# Designing a minibinder for dephospho-CoA kinase

The target is the GTP-dependent dephospho-CoA kinase of Cenarchaeum symbiosum.

Target sequence: MGTLILDSMVNKEAVLREAPPGTILVTVGDVTSERISGFGMTPLLQIIDGKTRRAAHEPAGPPPDVEIIRCENPAGGISPECIETIRRALGSSSPLRLVVSGEEDLLVIPACIYAPDGAVIMYGQPGRGLVAIHVDAGIRYKAKGLLDSVS

Starting binder: MAELRRAALRQLVYAVLAGEENASRPPIPVGDGIALQAYRDERDNSLRVLLRFPDGTYYVFEDGRLVERRRAAQ

This is the structural model for those sequences.
Amino acid sequence: MGTLILDSMVNKEAVLREAPPGTILVTVGDVTSERISGFGMTPLLQIIDGKTRRAAHEPAGPPPDVEIIRCENPAGGISPECIETIRRALGSSSPLRLVVSGEEDLLVIPACIYAPDGAVIMYGQPGRGLVAIHVDAGIRYKAKGLLDSVS
Amino acid sequence: MAELRRAALRQLVYAVLAGEENASRPPIPVGDGIALQAYRDERDNSLRVLLRFPDGTYYVFEDGRLVERRRAAQ
């Protein structure tokens, strides 16, 4: 099931409680990905669009072992290209950063479909906080239904 | 579904994937007069999300799947 960490309560300890060391972690959204990286964590997959203005202390380029991959995802939908890109990325043993041309928020859906059981998907809910989704068969089933419904 | 705004679509995704709401939770406005309500169906305890439009049109999703659509009467 999903967990909401209210914005005022987001910190490294709260994130680690949801995704302990060794957990496969996926982040969706520029702000979310930056916050998690700022806590010293490296997700298996970061999904960003690169459009969010960053603070003056932007990090140097990606860590040496993080590969950059790309796909196009027009607003309001979930492109087949991005679905396949995410499916492949979640089978990787090495961290990846997916830079999306278009919009990345709905890509939480394919992330939930293809992430292994026990993975945690994190994304921001504006005005609320940080959502942590613990992937299991039930979550995957719901995500598949959403993909069919919104496509 | 083409009539859903990005904000409403985002709230639907959240309600289905991250939120479990009991039936007593009040509907949430999601823009353009559209209201969203998540609840557990009493018959089978399935998670359902209802989207209601200002004209009376509504959609019901069960575990992310569209299972009911009612258009406003003419």

The binder's first helix lies across the target's hydrophobic Leu106, Ile109, Ile133 and Leu146, bordered by polar Glu103, Asp105, Gln125 and Arg128. Binder strands 4 and 5 and their connecting loop meet the target helix carrying Tyr141 and Ser149.

All structures and binding effects here are computed, not measured. Each candidate mutates the reference, the best binder so far. Residues belong to the binder unless assigned to the target.

## 1. Gln11Asn/Val16Tyr/Leu17Trp

In the helix, Gln11 grazes target Gln125, while Val16 and Leu17 touch target Lys142 and Leu146. What happens when the first shrinks and the others turn aromatic?

Prediction: A far poorer predicted binder, with no reliable placement. Adjacent large rings may crowd the interface.

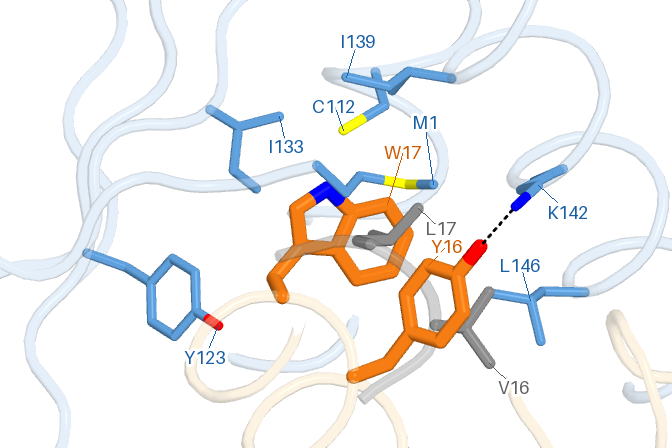
Leu17Trp and Val16Tyr near target Ile133, Lys142 and Leu146, with old side chains gray, new ones orange and target residues blue. Throughout, dashed lines are the polar contacts of just the one model drawn; a bond that most other predictions lack is treated as absent in the text.

## 2. Gln11Glu/Val13Ile/Ala18Thr

These helix residues sit by target Gln125, Ile109 and Gly2, respectively. What do a negative charge and modest extra bulk do?

Prediction: The modelled interaction gets much stronger, making this the reference. Glu11 hydrogen-bonds to target Gln125 and forms a salt bridge with target Arg128. Ile13 additionally reaches target Leu146, and Thr18 stays against target Gly2. Charge pairing and fuller packing may both contribute.

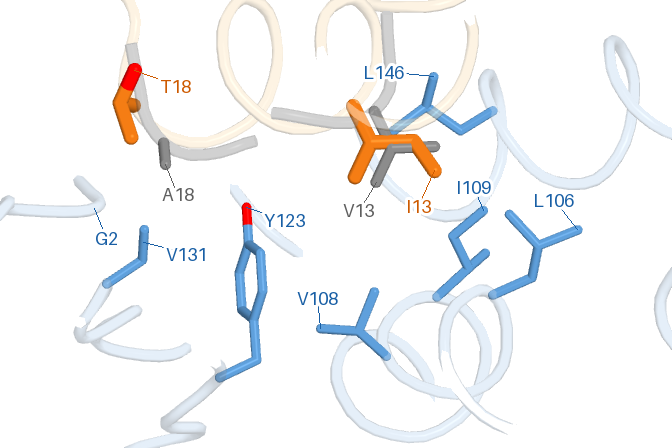
Val13Ile and Ala18Thr beside target Gly2, Ile109 and Leu146.

## 3. Glu11Tyr/Arg65Ile

Glu11 pairs with target Arg128, and Arg65 in strand 5 hydrogen-bonds to target Tyr141's backbone. How do uncharged replacements fare?

Prediction: Modelled binding is far weaker and the pose uncertain. Losing these polar links is a plausible cause.

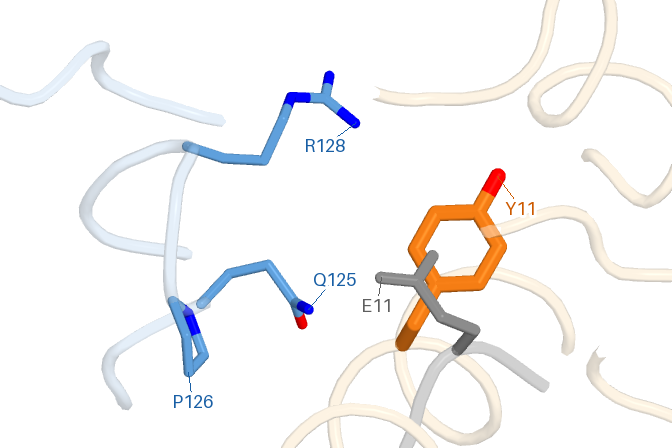
Glu11Tyr near target Gln125 and Arg128.

## 4. Pro26Arg/Arg69Glu

Neither loop residue Pro26 nor Arg69 in strand 5 steadily touches the target. Does charge matter there?

Prediction: The modelled interaction is essentially unchanged, so the reference stays. Neither replacement engages the target, which probably explains why.

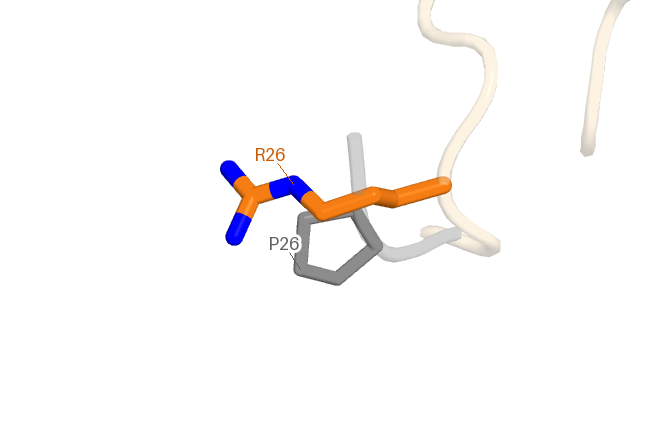
Pro26Arg, with no target residue nearby.

## 5. Leu12Met/Arg25Ser

Helix residue Leu12 rests on target Leu146, while loop residue Arg25 has no lasting contact. What follows from flexible methionine and small serine?

Prediction: This is a much poorer predicted binder. It shifts, and Met12 only brushes target Leu106 and Val150. Looser packing or an indirect loop effect could be responsible.

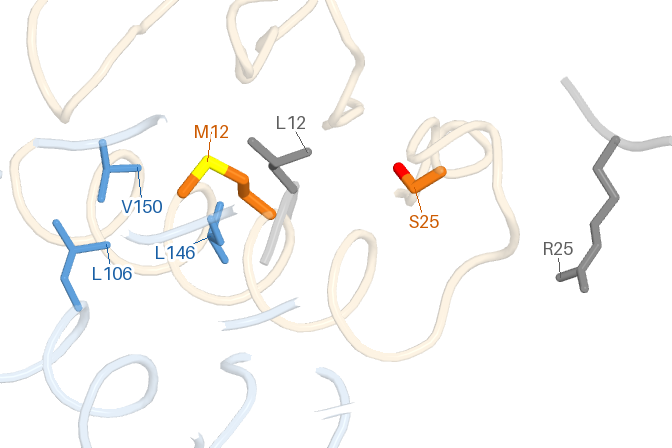
Leu12Met and Arg25Ser with target Leu106, Leu146 and Val150.

## 6. Val16Trp/Phe61Gln

Val16 touches target Lys142 and Leu146, and Phe61 in strand 4 leans on target Ser149. What if one gains a ring and the other loses it?

Prediction: The modelled interaction weakens sharply, leaving no dependable pose. As in candidate 1, an aromatic may be too large at position 16, although neither candidate isolates it.

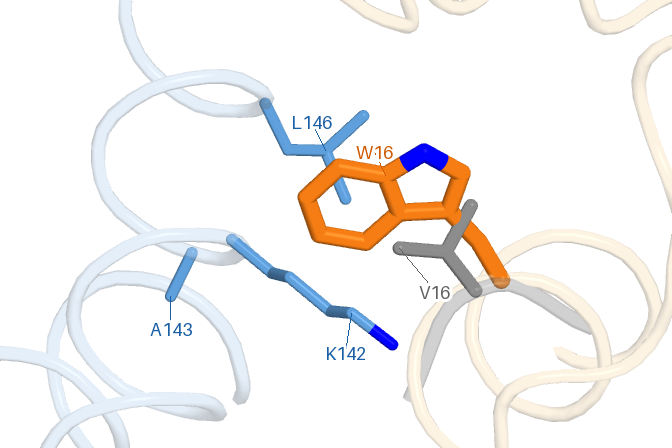
Val16Trp beside target Lys142, Ala143 and Leu146.

## 7. Glu21Pro/Arg25Ser/Pro26Arg

None of these loop residues holds a target contact. Does rewriting them matter?

Prediction: Computed binding becomes far weaker. The binder moves, Arg26 approaches the like-charged target Arg128, and Glu11 loses its hydrogen bond. Repulsion or an altered loop shape may contribute.

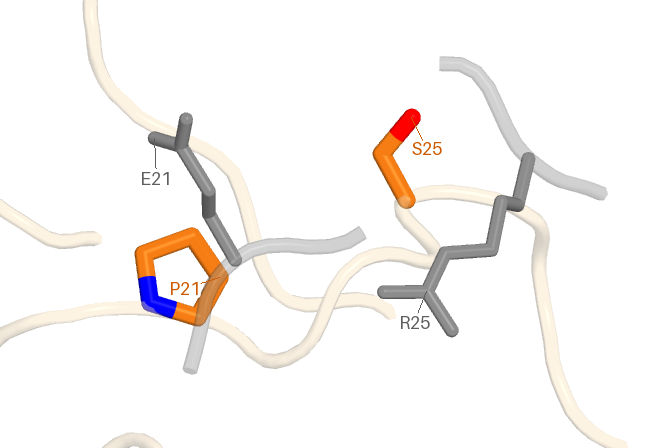
Glu21Pro and Arg25Ser on superposed binders, with no target residue nearby.

## 8. Leu12Met/Arg25Ser/Pro26Arg

Of these, only Leu12 steadily touches the target, at its Leu146. How does candidate 5 fare with Pro26Arg added?

Prediction: It is a poorer predicted binder than the reference, though less severely. Met12 keeps contact with target Leu146, yet the pose shifts. Candidates 5, 7 and 8 share Arg25Ser, suggesting that Arg25 indirectly supports the binding geometry.

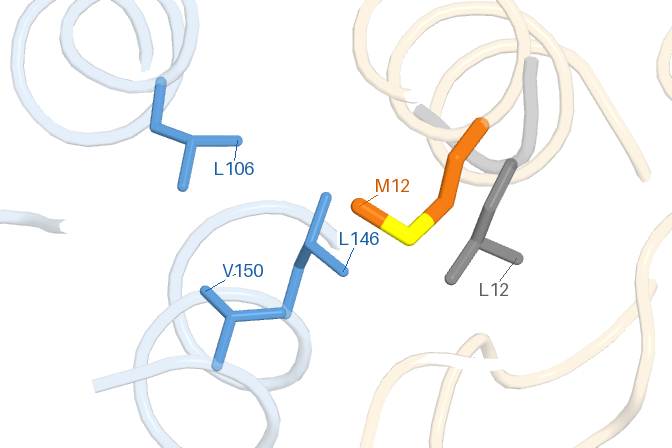
Leu12Met near target Leu106, Leu146 and Val150.

## 9. Ile13Val/Thr18Leu/Asp63Asn

Ile13 contacts target Ile109 and Leu146, Thr18 target Gly2, and loop residue Asp63 target Tyr141 and Lys142. What comes of resizing the first two and neutralizing the third?

Prediction: A far weaker modelled interaction, without a trustworthy pose. Reduced packing at 13, crowding at 18 and lost attraction to target Lys142 are all possible causes.

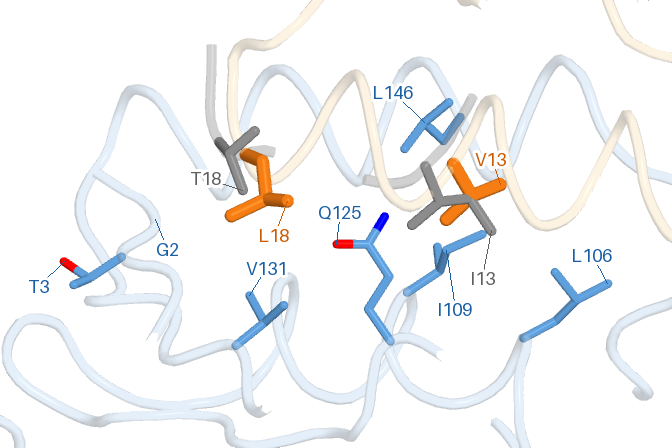
Ile13Val and Thr18Leu with target Gly2, Ile109 and Leu146.

## 10. Tyr14Ser/Ile28Asp/Arg65His

Helix residue Tyr14 covers target Gln125, Arg128 and Val131. Ile28 in strand 1 skims target Arg128, and Arg65 meets target Tyr141 and Gly145. How do these polar replacements compare?

Prediction: The modelled interaction gets weaker. His65 keeps its predecessor's partners, but Ser14 hardly reaches the target and Asp28 makes no stable contact. Losing the tyrosine ring is a likely cost.

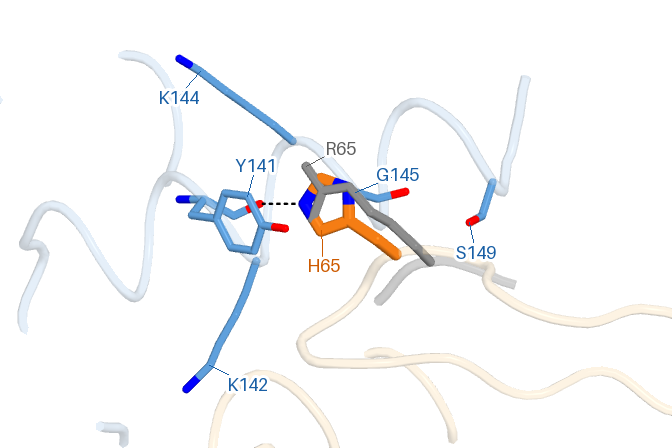
Arg65His beside target Tyr141 and Gly145.

## 11. Leu9Tyr/Thr18His

In the helix, Leu9 touches target Leu106 and Val150, and Thr18 target Gly2. What do rings do here?

Prediction: They make a poorer predicted binder. Tyr9 hydrogen-bonds to target Gly76's backbone and His18 reaches target Val131, but Ile13 loses target Leu146. The bulk may disturb neighbouring packing.

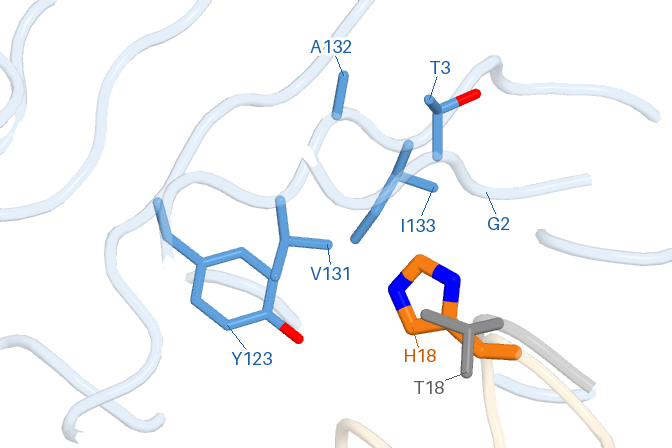
Thr18His near target Gly2 and Val131.

## 12. Met1Asn/Phe61Thr

Terminal Met1 grazes target Ser149, against which Phe61 rests. What is the effect of smaller, polar residues?

Prediction: Expected binding falls steeply, and no clear pose emerges. Candidate 6 also removes Phe61, so its ring may support the interface or the fold.

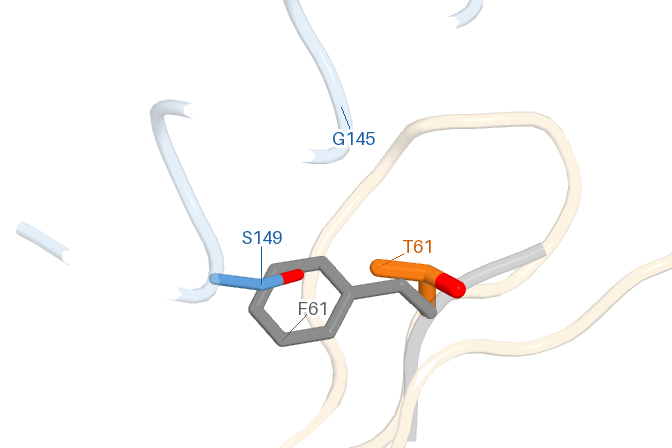
Phe61Thr on superposed binders, near target Gly145 and Ser149.

## 13. Met1Asp/Glu11Asp/Gly64Phe

Met1 brushes target Ser149, Glu11 pairs with target Arg128, and the loop backbone at Gly64 hydrogen-bonds to target Ser149. What do aspartates and a phenylalanine change?

Prediction: The modelled interaction is much weaker, its geometry unresolved. The turn may need glycine's flexibility, and Asp11 has less reach than glutamate.

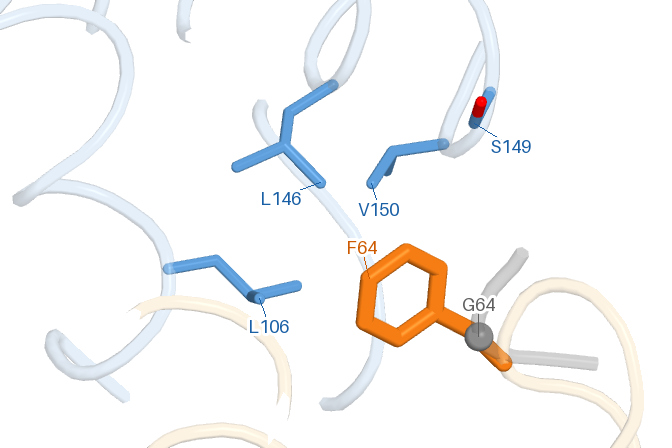
Gly64Phe on superposed binders, near target Leu146 and Ser149.

## 14. Thr18Ala/Gly31Glu

Thr18 touches target Gly2, while Gly31 in strand 1 has no regular partner. What happens when alanine returns and an acid is added?

Prediction: Modelled binding holds about level, and the reference stays. Ala18 still touches target Gly2 and Glu31 remains unengaged, suggesting either small residue serves at 18.

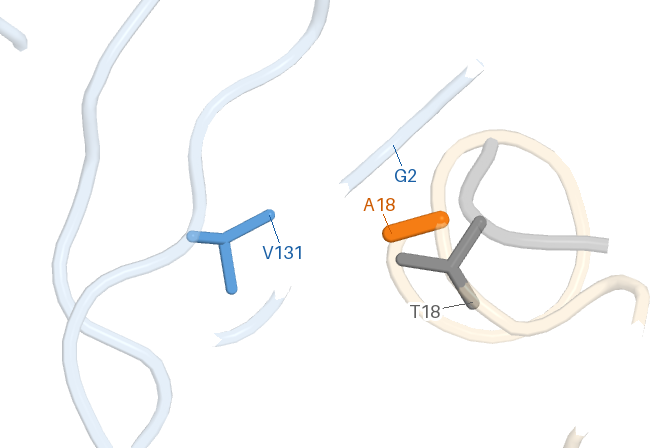
Thr18Ala beside target Gly2 and Val131.

## 15. Glu11Leu/Gly19Tyr/Arg65His

Glu11 bonds to target Gln125 and Arg128, loop residue Gly19 grazes target Met1, and Arg65 meets target Tyr141. How does this combination fare?

Prediction: A far poorer predicted binder that cannot be placed reliably. Leucine cannot make glutamate's polar bonds, and tyrosine may strain the helix exit.

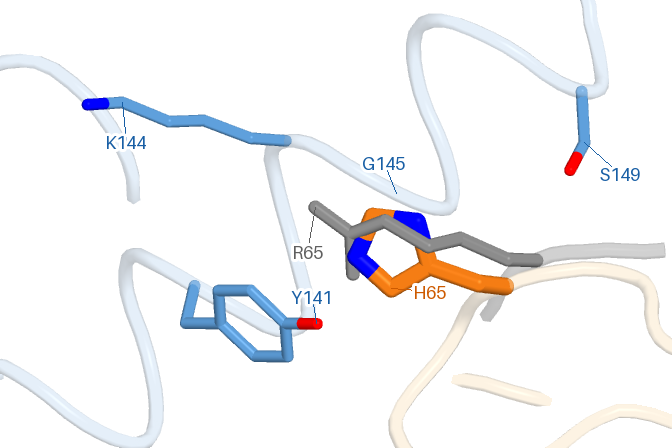
Arg65His with target Tyr141, Gly145 and Ser149.

## 16. Arg6Leu/Leu17Trp/Ile28Glu

Helix residue Arg6 forms a salt bridge with target Glu103, Leu17 contacts target Ile133 and Leu146, and Ile28 skims target Arg128. What about a more hydrophobic helix and an acidic strand?

Prediction: The modelled interaction gets slightly stronger, giving a new reference. Leu6 lies against target Glu103 and Leu106, while Trp17 extends into a pocket including target Cys112, Tyr123 and Ile139. Glu28 has no steady partner. Added hydrophobic contact may help, and Trp17 alone seems unlikely to explain candidate 1.

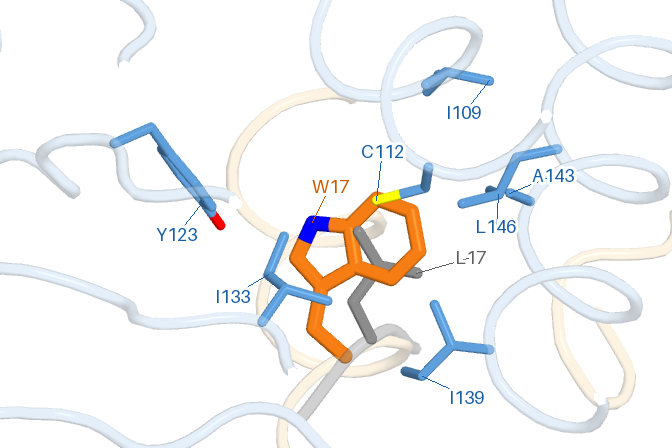
Leu17Trp among target Cys112, Tyr123, Ile133 and Ile139.

## 17. Trp17Leu/Pro26Arg

Trp17 occupies that pocket, and Pro26 lacks a target partner. What follows from restoring leucine and charging the loop?

Prediction: This slightly better predicted binder becomes the reference. Leu17 touches target Ile133 and Leu146, Thr18 regains contact with target Gly2, and Arg26 stays unengaged. The contacts do not clearly explain the gain, but filling the pocket appears unnecessary.

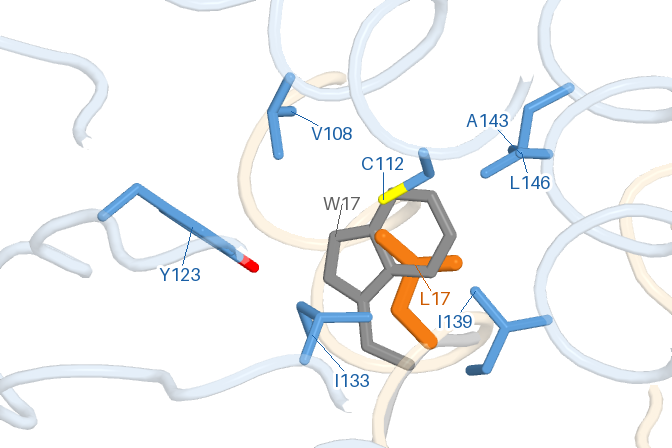
Trp17Leu among target Tyr123, Ile133 and Leu146.

## 18. Glu11Asn/Tyr14Leu/Leu66Thr

Glu11 and Tyr14 both engage target Gln125 and Arg128, while Leu66's backbone in strand 5 bonds to target Ser149. What do smaller side chains do?

Prediction: The modelled interaction weakens slightly. Asn11 and Leu14 lose target Arg128, while Thr66 adds a hydrogen bond to target Ser149, perhaps partly compensating.

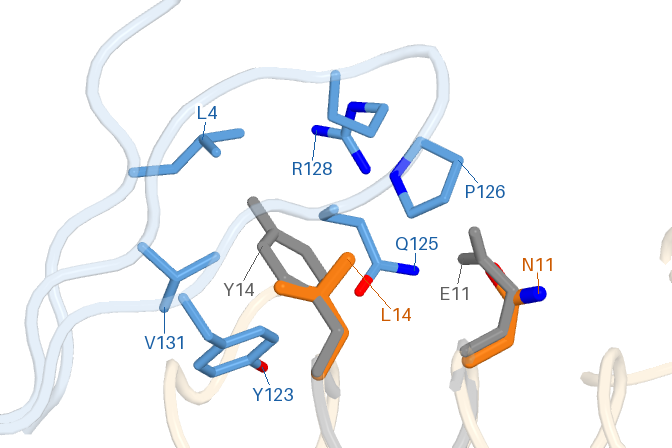
Tyr14Leu and Glu11Asn near target Gln125, Arg128 and Val131.

## The final design and what the target wants

Candidate 17 is the best overall, a far better predicted binder than the start, with a confidently modelled interface. It carries Arg6Leu/Gln11Glu/Val13Ile/Ala18Thr/Pro26Arg/Ile28Glu.

Final binder: MAELRLAALRELIYAVLTGEENASRRPEPVGDGIALQAYRDERDNSLRVLLRFPDGTYYVFEDGRLVERRRAAQ

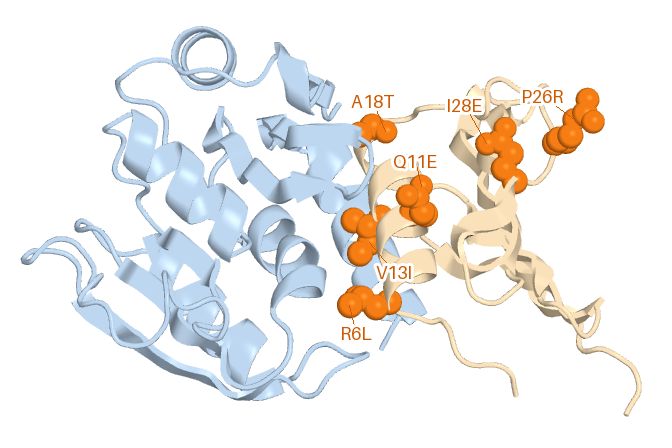
The final complex, with the target pale blue, the binder pale orange and side chains that differ from the start as orange spheres.

Because mutations come in groups, individual preferences are inferred. The predictions favor aliphatic residues at binder positions 9, 12, 13, 16 and 17, covering target Leu106, Ile109, Ile133 and Leu146, though 17 also accepts tryptophan. Beside target Gln125 and Arg128, they favor Glu11 and Tyr14, which appear helpful rather than essential. Phe61, Gly64 and Arg65 suit the target helix around its Tyr141 and Ser149.

The predictions argue against aromatics at 16, anything bulkier than threonine at 18, and replacing Phe61 or Gly64. They also favor keeping Arg25, even though it makes no steady target contact.